Researcher: The target is a CCA-adding enzyme C-terminal domain-containing protein from Geomicrobium sp. JCM 19037.

Target sequence: MQSVRTHAPSKKEIYTYGVHVHLQVDRLVSTVDEQFTSKEEQIKQLANLIPIETRKDLLLQPRELLTHFQRTPGRWLGLMMERLESEVVEGTLKNDKQTLWQRAKELDDEN

Starting nanobody: DVQLQASGGGSVQAGGSLRLSCVASQNVSTFLFMGWYRQVPGSQRERVALIYLSITDYAGSVEGRFTISRDNAKNSIYLQMNNLKPEDSAVYYCRAYRSSTYWGQGTQVTVSS

Modeller: All structures and outcomes here are model predictions, untested by experiment.

Researcher: The binder's Tyr97, in CDR3, rests against target Val32. Which is predicted to bind more tightly, the Tyr97Pro variant or the starting design, our template?

Modeller: The template. The variant has no reliable docked position. Proline removes the aromatic ring and restricts the backbone, and either could be responsible.

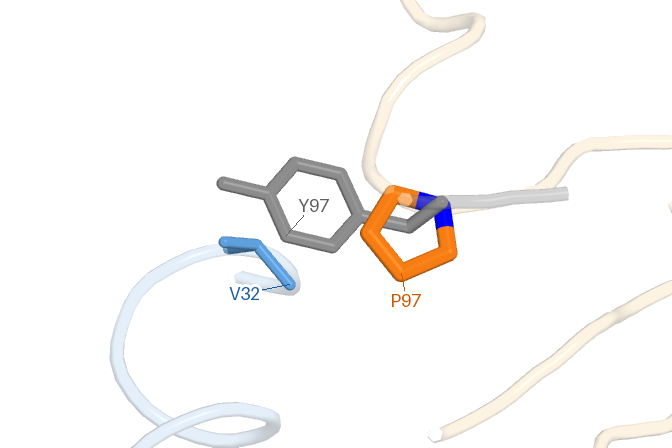
Tyr97Pro near target Val32, with the old side chain gray, the new one orange and target residues blue. Here and below, any dashes link polar atoms that lie close in one sampled model; some don't hold up in repeat predictions, and the text doesn't count them.

Researcher: Consider Ser54Asn, Asp57Pro, Tyr58Lys and Thr101Ile together. In CDR2, Asp57 touches target Thr6 and Phe36 and forms a salt bridge with Lys39. The other three only graze the target. Is the combination predicted to be favourable or unfavourable?

Modeller: Strongly unfavourable, and its placement is uncertain. Losing the salt bridge while adding a positive charge next door is a plausible cause, but the mutations cannot be judged separately.

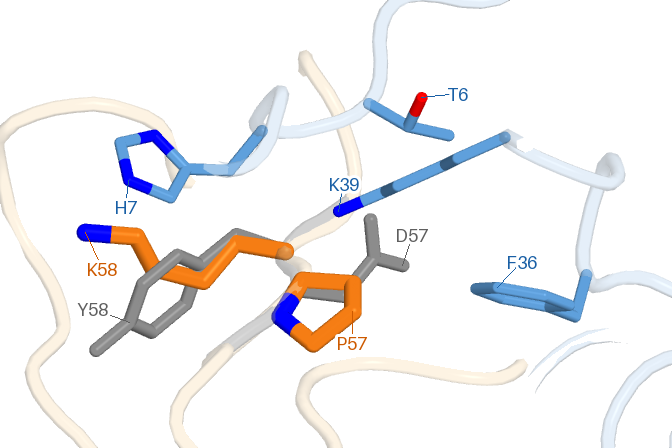
Asp57Pro and Tyr58Lys, overlaid on the template's pose, with target Thr6, His7, Phe36 and Lys39.

Researcher: Take Val28Pro, Phe33Leu, Leu53Pro and Thr101Ser. The binder's Phe33, in CDR1, meets target Val29 and Val32, while Leu53 lies against Tyr17, Val21, His22 and Val25. Val28 and Thr101 make little or no contact. Is the prediction beneficial, detrimental or neutral?

Modeller: Highly detrimental, with no dependable binding arrangement. Smaller side chains may cover the target's hydrophobic helical surface poorly, and the prolines may distort the loops.

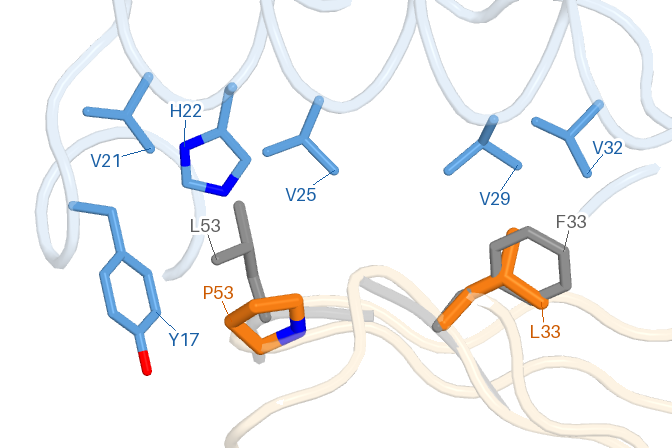
Leu53Pro and Phe33Leu, overlaid on the template's pose, with target Tyr17, Val21, His22, Val25, Val29 and Val32.

Researcher: Another variant combines Phe33Ile, Tyr52Val, Tyr58Ser and Arg95His. Phe33 covers target Val29 and Val32, Tyr52 touches Val25, Val29 and Phe36, Tyr58 skims His7, and Arg95 hydrogen-bonds to the Val32 backbone. Does the variant or the template have the tighter predicted binding?

Modeller: The template, by far. The variant cannot be placed with confidence. It gives up several aromatic rings and arginine's long reach at once, so no single loss can be blamed.

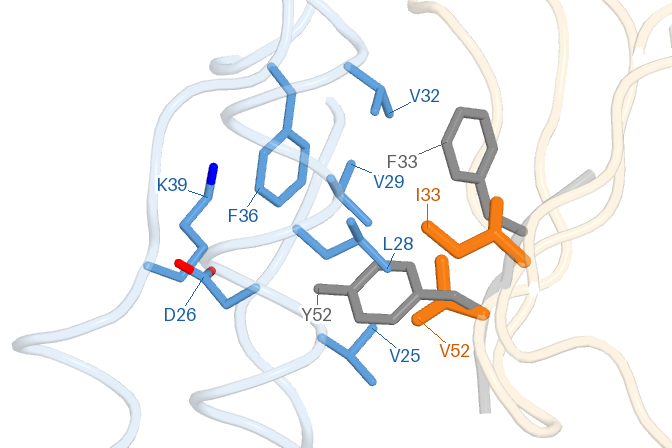
Tyr52Val and Phe33Ile near target Val25, Val29, Val32 and Phe36.

Researcher: What about Leu32Ile, Tyr52Ala, Leu53Arg and Ile55Val? The binder's Leu32 touches target Val25 and Leu28, Ile55 touches Pro9 and His22, and Tyr52 and Leu53 lie along the helix around Val25. Is this expected to favour binding?

Modeller: No, it looks very unfavourable, and no trustworthy pose emerges. Arginine at 53 would bring a charge onto a largely nonpolar patch, though that is only one possible explanation.

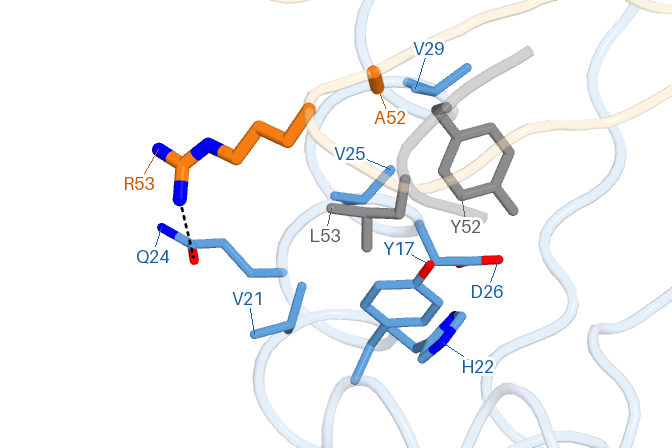
Tyr52Ala and Leu53Arg near target Tyr17, Val21, His22, Val25 and Val29.

Researcher: Now Ser54Asn alone. The serine only brushes target Glu13, Tyr17 and His22. Which label fits the prediction: beneficial, detrimental or neutral?

Modeller: Beneficial, and this variant becomes the template. Asn54 hydrogen-bonds to the Glu13 backbone and settles against Glu13 and Tyr17. The longer polar side chain apparently spans a gap that serine leaves open. The earlier combination containing it therefore probably suffers from its other mutations.

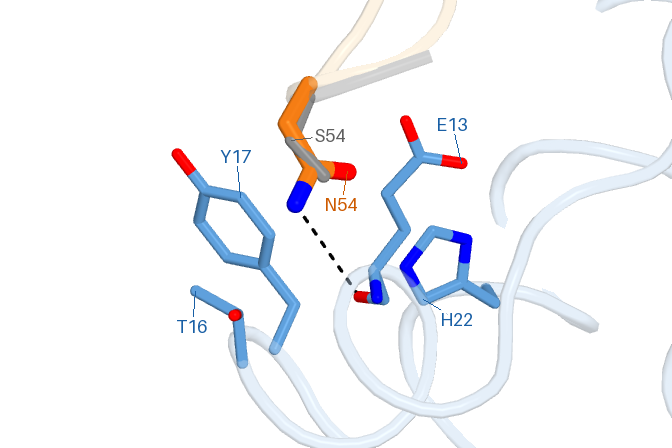
Ser54Asn near target Glu13, Thr16, Tyr17 and His22.

Researcher: Tyr52Ala removes the ring that touches target Val25, Val29 and Phe36. Compared with the new template, which is predicted to bind more tightly?

Modeller: The Tyr52Ala variant, which takes over as template. Ala52 only grazes Val25 and Val29, but the binder's Leu50 gains contact with Val29 and Asp33, and Asn54 reaches Pro9. Meanwhile Leu32 loses Val25, Leu53 loses Val21, and Asn54 gives up its bond to the Glu13 backbone. These trades don't clearly explain the gain, but removing the ring may let CDR2 seat more comfortably.

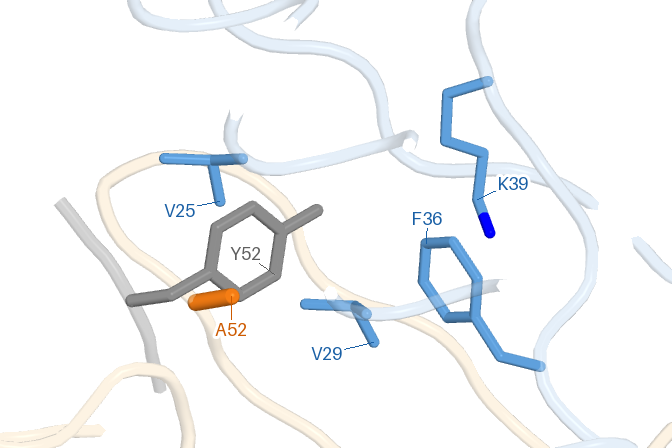
Tyr52Ala near target Val25, Val29, Phe36 and Lys39.

Researcher: The binder's Ile55 now nestles among target Pro9, Asp26, Phe36 and Ile43. Is Ile55Pro predicted to be favourable or unfavourable?

Modeller: Strongly unfavourable, with no convincing docked position. The site seems to suit a branched hydrophobic side chain. Proline reaches less far and may also bend CDR2 out of shape.

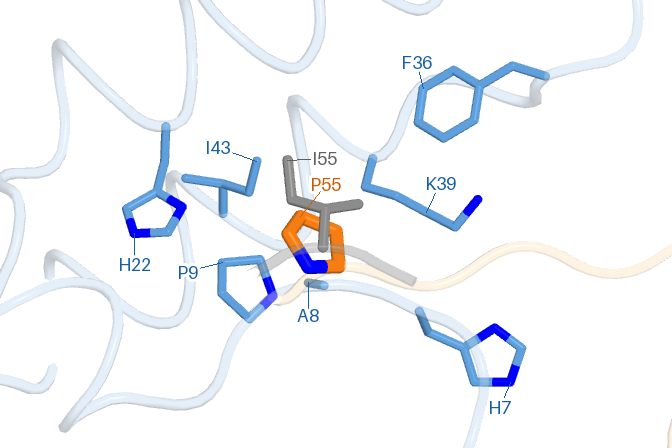
Ile55Pro near target Pro9, His22, Phe36 and Ile43.

Researcher: Consider Leu32Ile, Leu53Trp, Asn54His and Tyr58Phe. Leu32 touches target Leu28 and Val29, and Leu53 touches Tyr17, His22 and Val25. Asn54 meets Pro9 and Glu13 and hydrogen-bonds to His22, while Tyr58 leans on His7. Is the predicted effect beneficial, detrimental or neutral?

Modeller: Beneficial, so all four enter the template. Trp53 lies against Tyr17, Val21 and His22. His54 keeps the contacts and hydrogen bond of Asn54 and also presses against Tyr17 and His22. Phe58 stays on His7, Ile32 retains only Leu28, and Ile55 loses Ile43. The larger rings at 53 and 54 may cover the helix better, but credit belongs to the group.

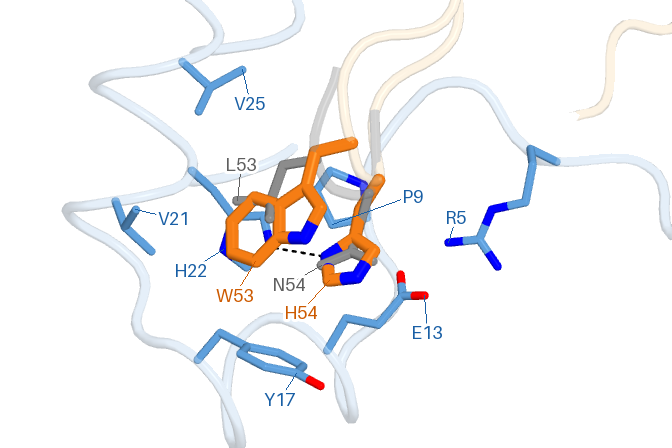
Asn54His and Leu53Trp near target Pro9, Glu13, Tyr17, Val21 and His22.

Researcher: The binder's Leu50 sits against target Val29 and Phe36. Which has the stronger predicted binding, the Leu50Tyr variant or the template?

Modeller: The template, by a wide margin. Tyr50 keeps Val29 but loses Phe36, and the binder shifts. Its framework Arg47 trades Gln35 for a salt bridge with Asp33 and contact with Phe36. Ala52 gains Val25, while Trp53 leaves Tyr17. The ring is probably too bulky here, displacing contacts elsewhere.

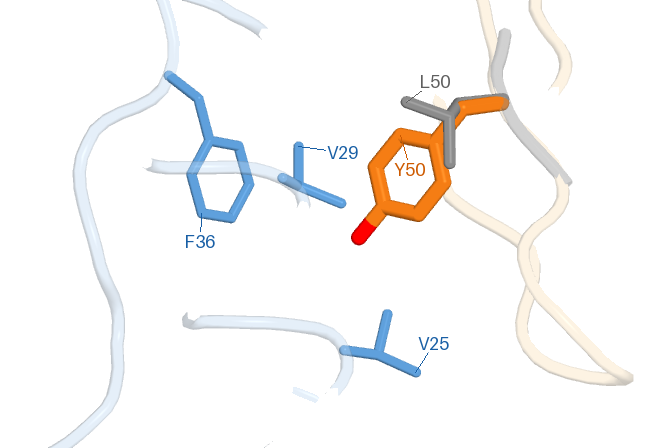
Leu50Tyr near target Val25, Val29 and Phe36, with the old binder overlaid on the new pose.

Researcher: In this template, Ile55 touches target Pro9, Asp26 and Phe36. Is Ile55Arg expected to help or hinder binding?

Modeller: It hinders it greatly in the prediction, leaving the pose unresolved. Although Asp26 offers an opposite charge, arginine is probably too long and polar for the space by Pro9 and Phe36. As with proline, isoleucine's hydrophobic fit would be lost.

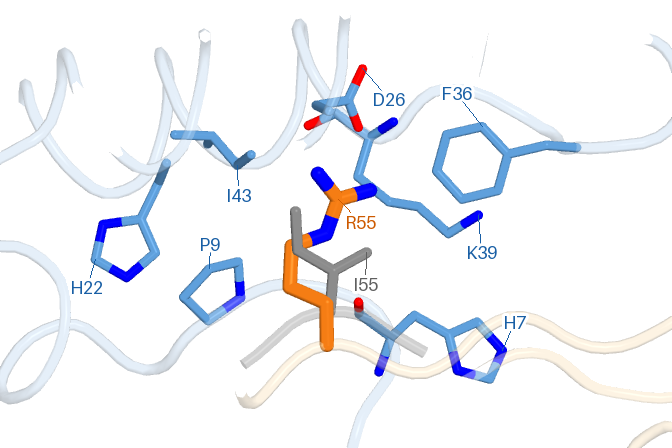
Ile55Arg, overlaid on the template's pose, with target Pro9, Asp26, Phe36 and Lys39.

Researcher: Take Trp53Lys, His54Met, Thr56Asn and Arg95Trp. Trp53 and His54 cover the target around Tyr17 and His22, Thr56 makes a backbone-to-backbone hydrogen bond with His7, and Arg95 now forms a salt bridge with Asp33. How would you label the predicted effect?

Modeller: Severely detrimental, without a credible docking arrangement. Tryptophan cannot replace the salt bridge, methionine cannot reproduce histidine's hydrogen bond, and lysine lacks a broad aromatic face. Any of these could contribute.

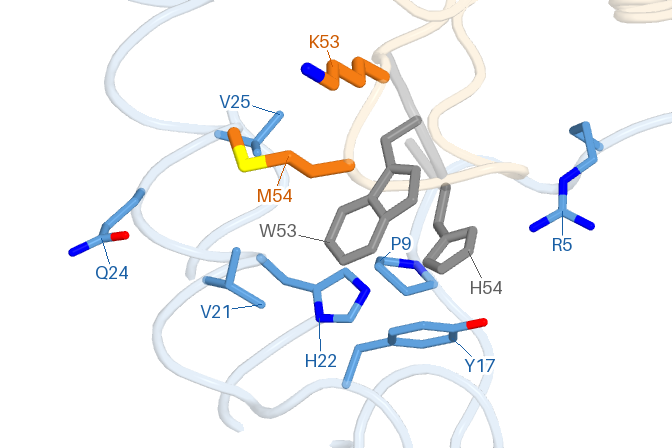
His54Met and Trp53Lys, overlaid on the template's pose, with target Pro9, Tyr17, Val21 and His22.

Researcher: The binder's Asp57 touches target Phe36, Thr37 and Lys39, hydrogen-bonding to the Thr37 backbone and forming a salt bridge with Lys39. Which is predicted to bind more tightly, Asp57Arg or the template?

Modeller: The template, by a long way. Where the variant would sit is unclear. Reversing the charge probably replaces attraction to Lys39 with repulsion, besides removing the carboxylate that bonds to the loop's backbone.

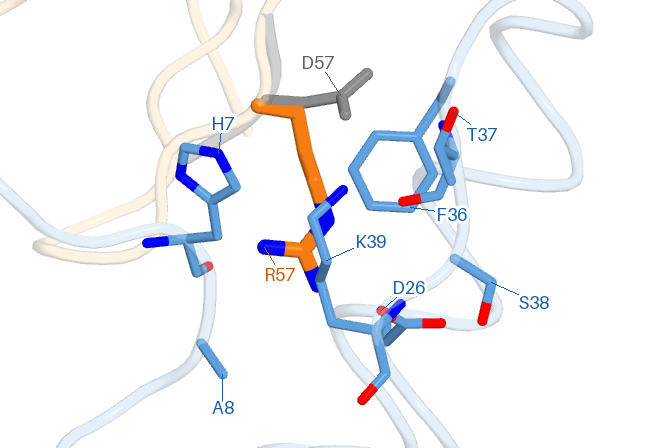
Asp57Arg, overlaid on the template's pose, with target Phe36, Thr37, Ser38 and Lys39.

Researcher: Leu50Ile changes the branching of the side chain against target Val29 and Phe36. Is it predicted to be favourable or unfavourable?

Modeller: Neither; it looks neutral, and the template keeps leucine. Ile50 holds on to Phe36 and exchanges Val29 for Asp33, while the binder's Thr67 picks up Arg5. Unlike tyrosine, an aliphatic side chain of the same size seems to fit.

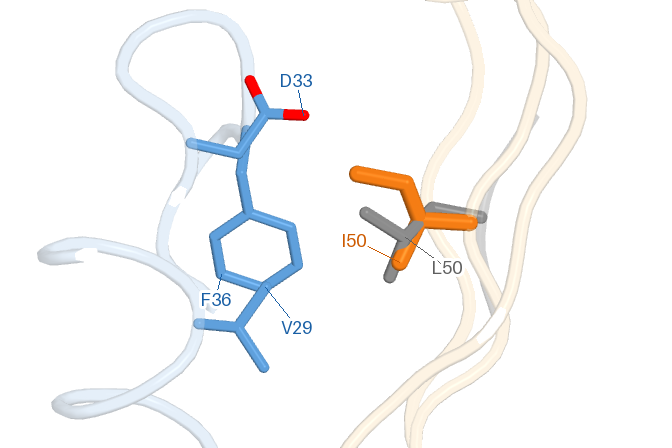
Leu50Ile near target Val29, Asp33 and Phe36.

Researcher: The binder's Trp53 lies across target Tyr17, Val21 and His22. Is Trp53Ser modelled as beneficial, detrimental or neutral?

Modeller: Highly detrimental, with no reliable placement. A small polar side chain probably leaves this patch uncovered. Together with the proline, arginine and lysine combinations, this suggests that position 53 needs hydrophobic bulk, although only serine isolates the effect.

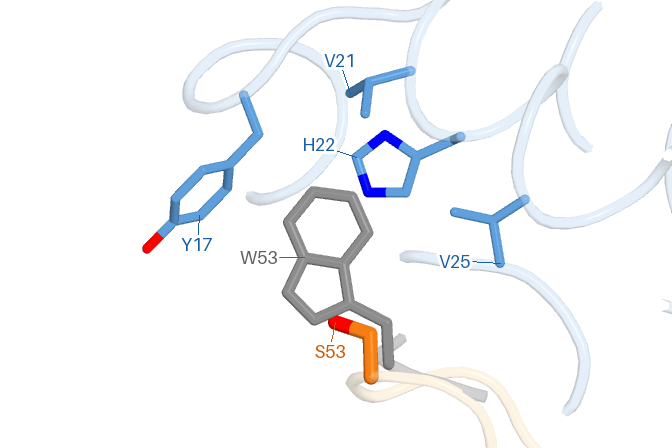
Trp53Ser, overlaid on the template's pose, with target Tyr17, Val21, His22 and Val25.

Researcher: Asp57Gly removes the side chain that pairs with target Lys39 and bonds to the Thr37 backbone. Which has the tighter predicted binding, this variant or the template?

Modeller: The template, by far, and the variant's pose is uncertain. Glycine adds no repelling charge, so losing aspartate's interactions appears damaging in itself, though extra backbone flexibility may contribute.

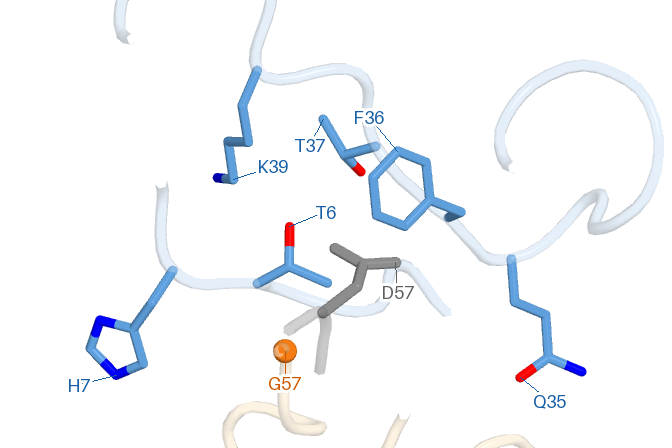
Asp57Gly near target Gln35, Phe36, Thr37 and Lys39.

Researcher: Which design is best overall?

Modeller: The one carrying Leu32Ile, Tyr52Ala, Leu53Trp, Ser54His and Tyr58Phe. It is predicted to bind far better than the starting design, with a confidently modelled interface.

Final sequence: DVQLQASGGGSVQAGGSLRLSCVASQNVSTFIFMGWYRQVPGSQRERVALIAWHITDFAGSVEGRFTISRDNAKNSIYLQMNNLKPEDSAVYYCRAYRSSTYWGQGTQVTVSS

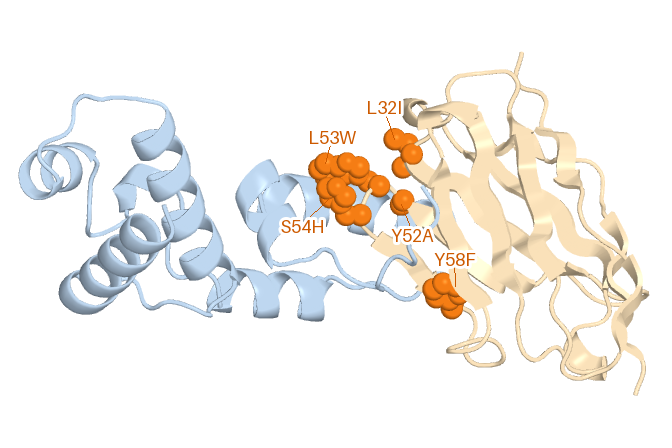
The final complex, with the target pale blue, the binder pale orange and side chains that differ from the start as orange spheres.

Researcher: What does this target want from a binder?

Modeller: The predictions favour an interface built around CDR2. They prefer a medium aliphatic side chain at 50 against target Val29 and Phe36, a small one at 52, and a large hydrophobic one at 53 over Tyr17, Val21 and His22. Position 54 suits a polar side chain with more reach than serine, such as asparagine or histidine. Isoleucine suits 55, beside Pro9 and Phe36, and aspartate suits 57, opposite Lys39.

Around that core, the binder's Thr56, Phe58 and Glu63 meet target His7, while Ile32, Phe33 and Tyr97 cover target Leu28, Val29 and Val32. The binder's Tyr37 and Arg95 engage target Asp33, and Arg45 and Arg47 bond to Gln35. Most of these supporting positions are not tested singly.

The predictions argue against tyrosine at 50, a small polar residue at 53, arginine at 55, proline at 55 or 97, and removing or reversing the negative charge at 57.